Target, a bacterial ArsR family transcriptional regulator: MLANHPDRDQIQLANVLAALGNPVRLRILATLADGAEHTCGSILPGMAKSTLTHHWRVLRDAGVIRQIIAGREHHLSLRHEDLEARFPGLLPALLAAAGGEGIASPPAP

Starting nanobody, numbered sequentially along its chain: QVQLVESGGGLVQPGGSLRLSCAASGFTSNILYMAWFRQAPGKEREGVSWLITPIGRTTYVDSVKDRFTISRHNANNTVYLQMNMLKPEDTAIYYCAANTRFANRKRVENYQYWGQGTQVTVSS

Structure prediction before any mutation:
Amino acid sequence: MLANHPDRDQIQLANVLAALGNPVRLRILATLADGAEHTCGSILPGMAKSTLTHHWRVLRDAGVIRQIIAGREHHLSLRHEDLEARFPGLLPALLAAAGGEGIASPPAP
Amino acid sequence: QVQLVESGGGLVQPGGSLRLSCAASGFTSNILYMAWFRQAPGKEREGVSWLITPIGRTTYVDSVKDRFTISRHNANNTVYLQMNMLKPEDTAIYYCAANTRFANRKRVENYQYWGQGTQVTVSS
């Protein structure tokens, strides 16, 4: 069991929705939507590290993401298997809605 | 019944262009990923280009970057692969694939739905 990661059966809908009810955290969801691991430095480049750390901690504590420490690096990934097992179809629907609002799109360079 | 139908393959000379199409039908869930894979004779199927459809994010394998472009129309489930500056090493059967669930989108084993493939041959 990883510290500050709820087990699958402890993930609660209200906590997931509260964690994703924020434009920055929806952008993190969109970044992680490729289903791969990302380093903290690669998530939303251009955002202050302390601000980004706050947001992924909120997502981790709710059970939306997994954080694994490998040496000095933090690797983040979506807990999509756990979330799909708990709430079938929820994350894809949220991503589709966020995409329709443009929240997930980065600004043009 | 879910269908993916590829079209647009053919024989082309090196340096030429082709545009592949993938028409998707019969889906009852939102398509999350659409992708192009290819398989050359005697080789394993490999990823070429990927689209995360709800957000429009595109990625490419390094060997085709700046030569190939994946796209789709906003209101339909038709995806295109514009292939420019084709080389003999691009010769392969090209497959359209789709997935409605989150997964590592680059892994071939994570794709639920596949087309029949369309042959692309680059030869003088």

The site on the target combined a helix carrying Ala30 and Ala33, the following loop from Asp34 to Ala36, and a largely nonpolar patch formed by Leu78, His80, Leu91, Pro92, Leu95 and Ala96. All structures and outcomes described here were computed, not measured.

At the start, the nanobody's Tyr33 (CDR1) and Arg57 (CDR2) hydrogen-bonded to the backbone of target Ala33 and Ala30, respectively. Its Ile52, Pro54 and Ile55 added nonpolar CDR2 contacts. In CDR3, Phe102 lay on the patch and Arg105 paired its backbone with that of target Asp34. All mutations below are in the nanobody.

The first step combined P54T, I55V and A103M, and the modelled interaction got weaker. Thr54 touched target Pro92 in place of Ala96, Val55 added target Ala33 and Ala104 to its neighbors, and Met103 remained peripheral. Phe102 lost target Ala33, but contacts were gained elsewhere, so they offer no clear explanation. The starting design was kept.

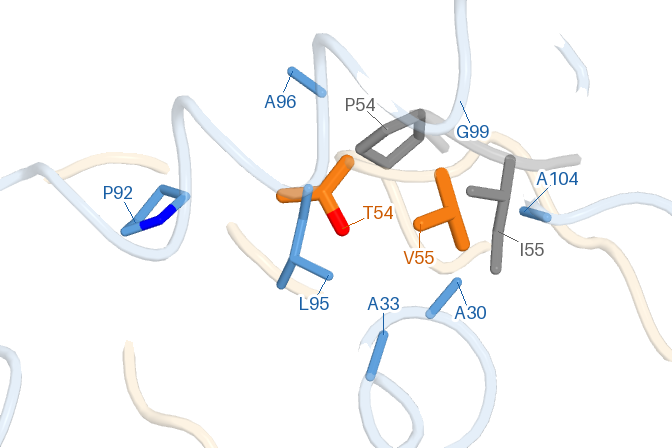
I55V and P54T near target Ala30, Pro92 and Leu95, with old side chains gray, new ones orange and target residues blue. Throughout, dashed lines are the polar contacts of just the one model drawn; the discussion ignores those that don't recur across predictions.

Y33R, F102M and A103G came next and were strongly disfavored by the calculation. No reliable binding pose emerged. Removing both Tyr33's hydrogen bond and Phe102's broad contact with the patch may have been too much, and glycine could also have loosened CDR3.

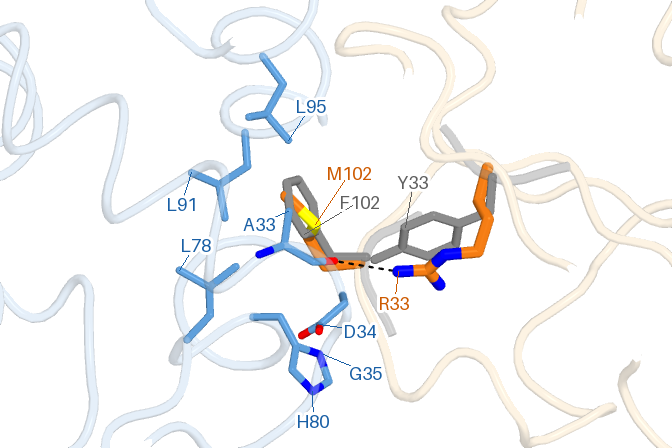
F102M and Y33R with target Ala33, Leu78, His80 and Leu91.

With I55L and F102Y, the modelled interaction got stronger. Leu55 covered target Ala30 and Leu95 as isoleucine had. Tyr102 left target Leu91, Pro92 and Leu95, stayed against Leu78 and His80, and hydrogen-bonded to the backbone of target Leu32 and Leu78. The nanobody's Asn104 also formed a backbone hydrogen bond with target Gly35. The new hydroxyl is a plausible contributor, though it was not tested alone. This became the best design so far.

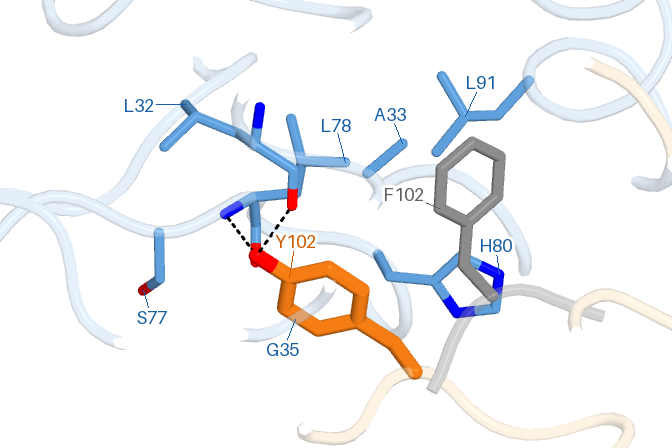
F102Y among target Leu32, Ala33, Leu78 and His80.

The calculation heavily disfavored the following step, P54I with N104P, and could not place the nanobody with confidence. Pro54 had rested on target Leu95, and Asn104 against Gly35 and Ala36. Proline has no backbone NH and restricts a loop's shape, so removing one from CDR2 and adding one to CDR3 may have disturbed both loops.

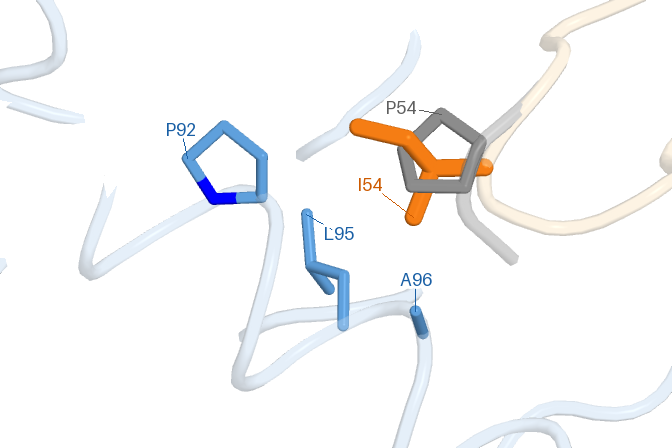
P54I beside target Pro92, Leu95 and Ala96.

L32A, P54I and R105K made the modelled interaction much weaker, again without a dependable pose. The nanobody's Leu32 had only grazed target His80, and lysine could in principle have kept Arg105's backbone bond to target Asp34. That casts suspicion on P54I, shared with the previous step, without isolating it.

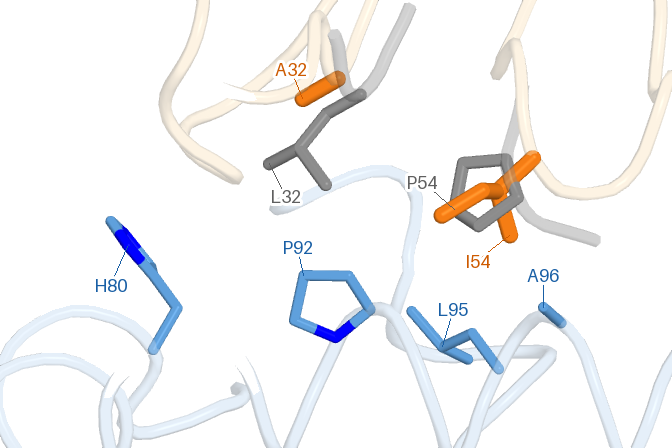
P54I and L32A with target His80, Pro92 and Leu95.

Y33I, L55Y and R57G together were sharply disfavored by the calculation, leaving the pose uncertain. Neither isoleucine nor glycine has a side chain that could replace the hydrogen bonds from Tyr33 to target Ala33 or from Arg57 to target Ala30 and Ser105. Tyrosine may also have been too bulky for Leu55's place between target Ala30 and Leu95.

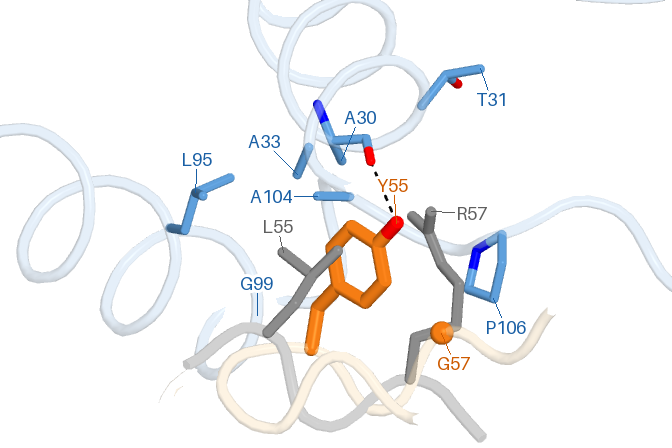
L55Y and R57G near target Ala30, Thr31 and Leu95.

N104T was tried alone, and the modelled interaction got far weaker. Thr104 still hydrogen-bonded to the backbone of target Gly35, but the backbone-to-backbone pairing and the contact with Ala36 were gone. Tyr33 also lost target Asp34, and Tyr102 lost target Ser77. Asparagine adopts turn conformations that β-branched threonine resists, so the shape of CDR3 may have suffered.

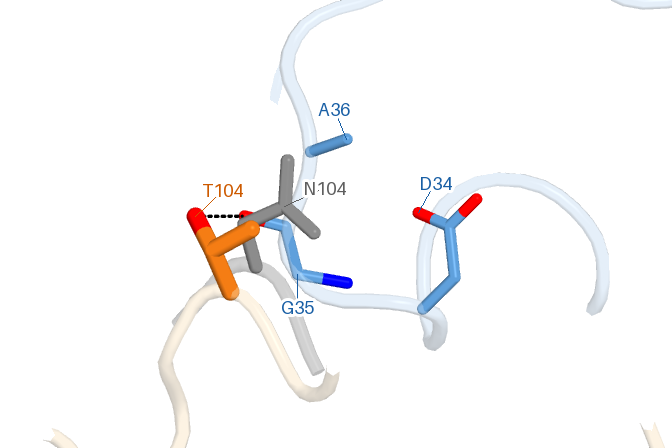
N104T next to target Asp34, Gly35 and Ala36.

The next step, L55E, N104D and R105V, was also strongly disfavored by the calculation and produced no trustworthy pose. Glutamate put a charge where leucine had met target Ala30 and Leu95. Adding aspartate and removing arginine near target Asp34 could also have caused repulsion.

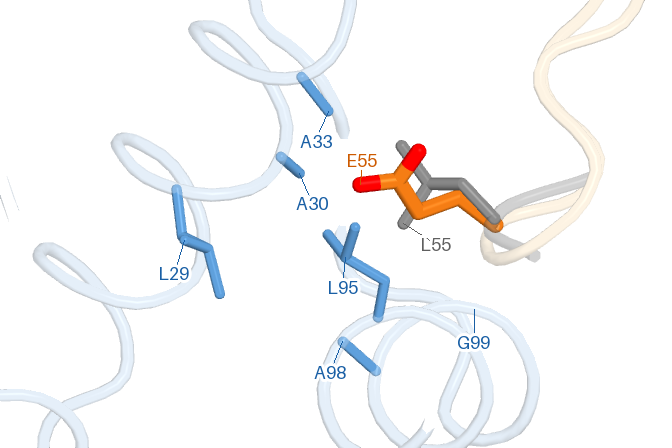
L55E, laid onto the earlier design's pose, near target Ala30, Ala33 and Leu95.

L32I, Y102I and V108E were favored by the calculation. Ile32 settled against target Pro92, whereas leucine had only brushed His80. Ile102 gave up tyrosine's hydrogen bonds and lay against target Leu78, His80 and Leu91, while Glu108 made no lasting contact. A better nonpolar fit may have outweighed the lost bonds and a few lost contacts elsewhere, though no single mutation can be credited. All three were carried forward in the best design so far.

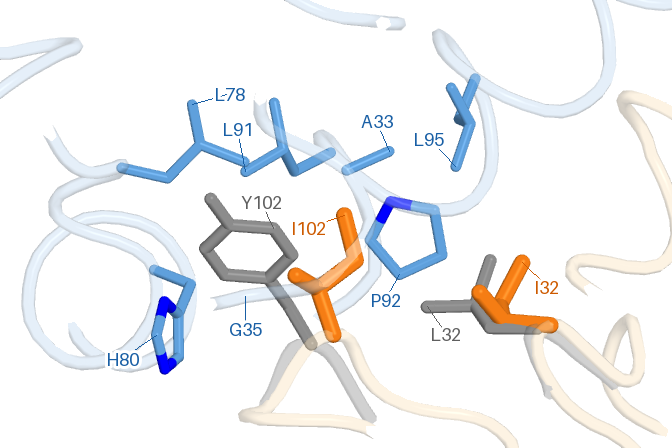
Y102I and L32I near target Leu78, His80, Leu91 and Pro92, with the old binder laid onto the new pose.

Reverting one position with L55I left the modelled interaction essentially unchanged. Isoleucine kept target Ala30 and traded Leu95 for Ala104, while Arg57 gained a hydrogen bond to the backbone of target Thr31. Either isomer seemed to suit this spot, and Leu55 stayed.

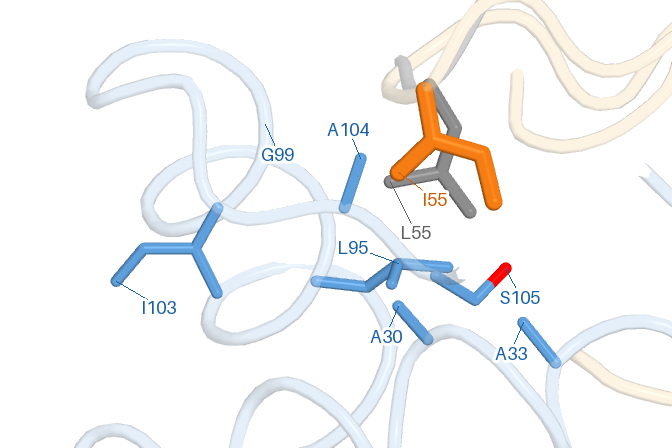
L55I with target Ala30, Leu95 and Ala104.

When L55M was paired with N104F, the modelled interaction got much weaker and no convincing pose remained. Methionine offered target Ala30 and Leu95 a more flexible partner than leucine. Asn104 had been only lightly touching the target's Asp34 to Ala36 loop, but given the threonine result, a large aromatic replacement may have distorted CDR3.

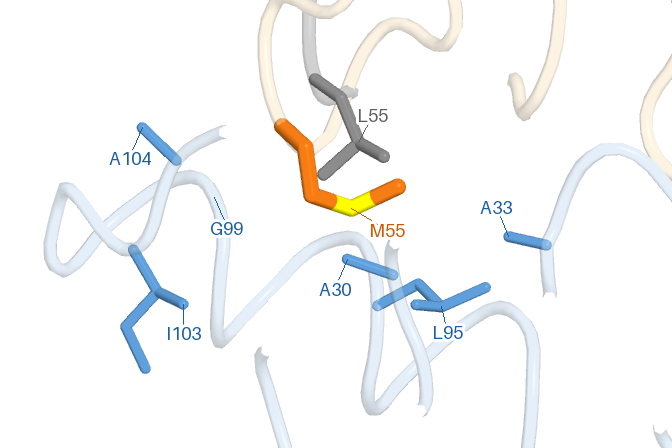
L55M near target Ala30, Ala33 and Leu95.

The single mutation R105M was favored by the calculation. Like arginine, methionine paired its backbone with target Asp34 and lay against that residue. Ile52 regained target Ala33, and Ile102 lost target Leu78. These small shifts do not explain the gain, but a positive charge was evidently unnecessary beside this aspartate. Met105 joined the best design so far.

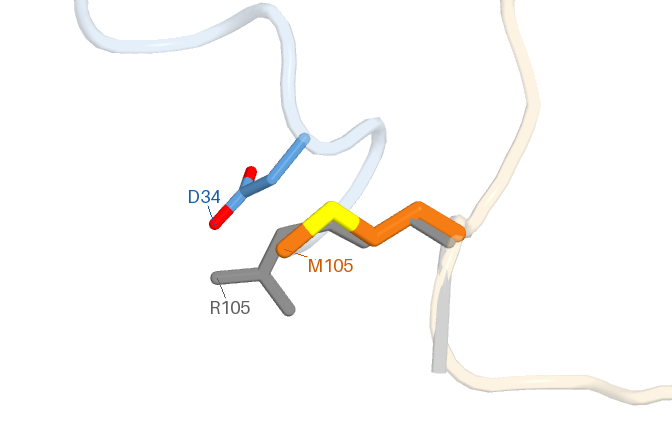
R105M beside target Asp34.

I32L with R57Y weakened the modelled interaction. The nanobody's Leu32 lost target Pro92 and only skimmed Leu95. Tyr57 leaned on target Pro106 instead of hydrogen-bonding to the Ala30 backbone, and Leu55 lost target Leu95. Either mutation could have been responsible, and neither was kept.

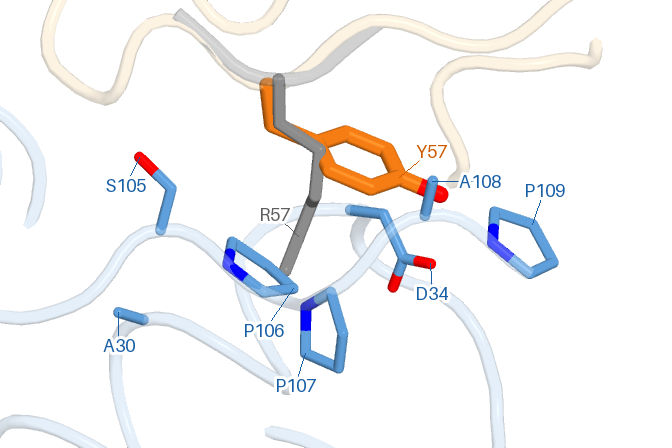
R57Y with target Ala30, Asp34 and Pro106.

The calculation strongly disfavored I52V, L55S and I102N, finding no well-defined pose. Ile52 had covered target Ala33 and Asp34, Leu55 had covered Ala30 and Leu95, and Ile102 had met His80, Leu91 and Leu95. Shrinking the first and making the others polar probably removed much of the hydrophobic contact.

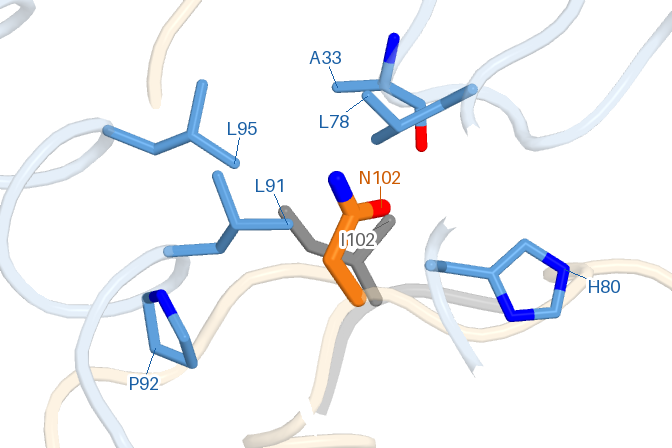
I102N among target Leu78, His80, Leu91 and Leu95.

After I32K, T100L and M105R, the modelled interaction was far weaker and the placement unreliable. Arg105 had supported a pose before, so the other mutations are likelier causes. Lysine brought a charge to Ile32's contact with target Pro92, and leucine added bulk where Thr100 had scarcely reached that same proline.

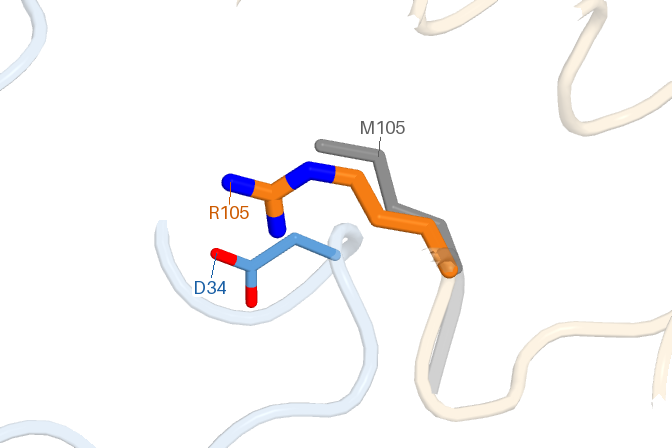
M105R, laid onto the earlier design's pose, beside target Asp34.

I52T and I102M were heavily disfavored by the calculation. Thr52 no longer held target Ala33 or Asp34. Met102 kept isoleucine's partners, added target Ala33 and Leu78, and hydrogen-bonded through its backbone to His80. The loss at position 52 is the more visible explanation, although methionine's flexibility may have carried a cost despite its wider reach.

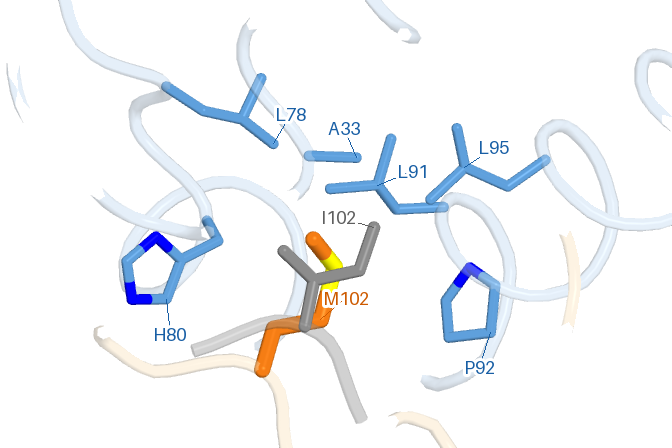
I102M with target Ala33, Leu78, His80 and Leu91.

Y33M, L55G and I102L made the modelled interaction much weaker, with no credible pose. Methionine could not replace Tyr33's hydrogen bond to target Ala33, and glycine left no side chain to cover target Ala30 and Leu95. Those changes obscured whether leucine could stand in for Ile102 on the patch.

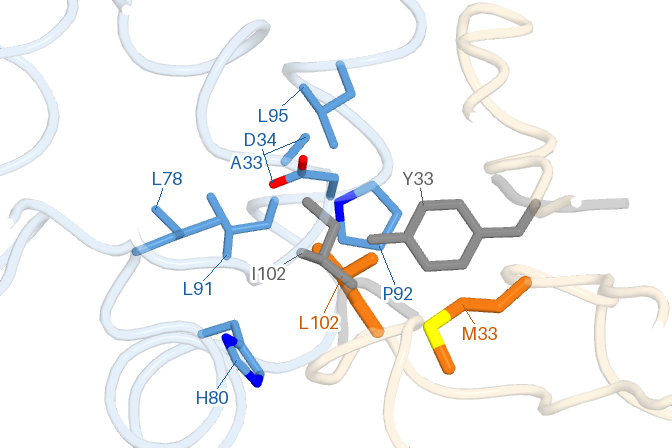
I102L and Y33M near target Ala33, His80 and Leu91.

The best design overall was the one reached with R105M. It differed from the start by L32I, I55L, F102I, R105M and V108E, and its modelled interaction was far stronger, with a confidently predicted interface.

Final nanobody: QVQLVESGGGLVQPGGSLRLSCAASGFTSNIIYMAWFRQAPGKEREGVSWLITPLGRTTYVDSVKDRFTISRHNANNTVYLQMNMLKPEDTAIYYCAANTRIANMKREENYQYWGQGTQVTVSS

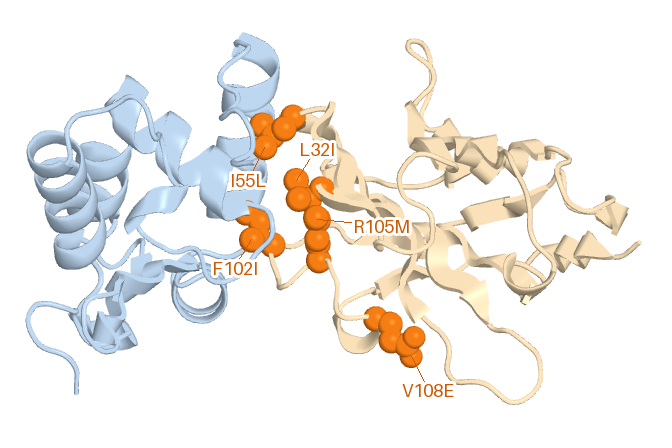
The whole final complex, with the target pale blue, the nanobody pale orange and side chains that differ from the start as orange spheres.

For this target, the predictions favored branched aliphatic side chains over the nonpolar surface: Ile102 on target His80, Leu91 and Leu95, Ile32 on Pro92, Ile52 on Ala33 and Asp34, and leucine or isoleucine at position 55 on Ala30. They also favored keeping Pro54 against target Leu95 and Ala96, with Tyr33 and Arg57 hydrogen-bonding to the backbone of target Ala33 and Ala30. In CDR3, asparagine was preferred to threonine at position 104 beside target Gly35, and methionine to arginine at position 105, whose backbone paired with target Asp34.

The calculations argued against making the nonpolar contacts small, charged or polar, removing the Tyr33 or Arg57 hydrogen bonds, and replacing Pro54 or Asn104. Of these warnings, only the one about Asn104 rested on a mutation tested alone, and the rest were inferred from combinations.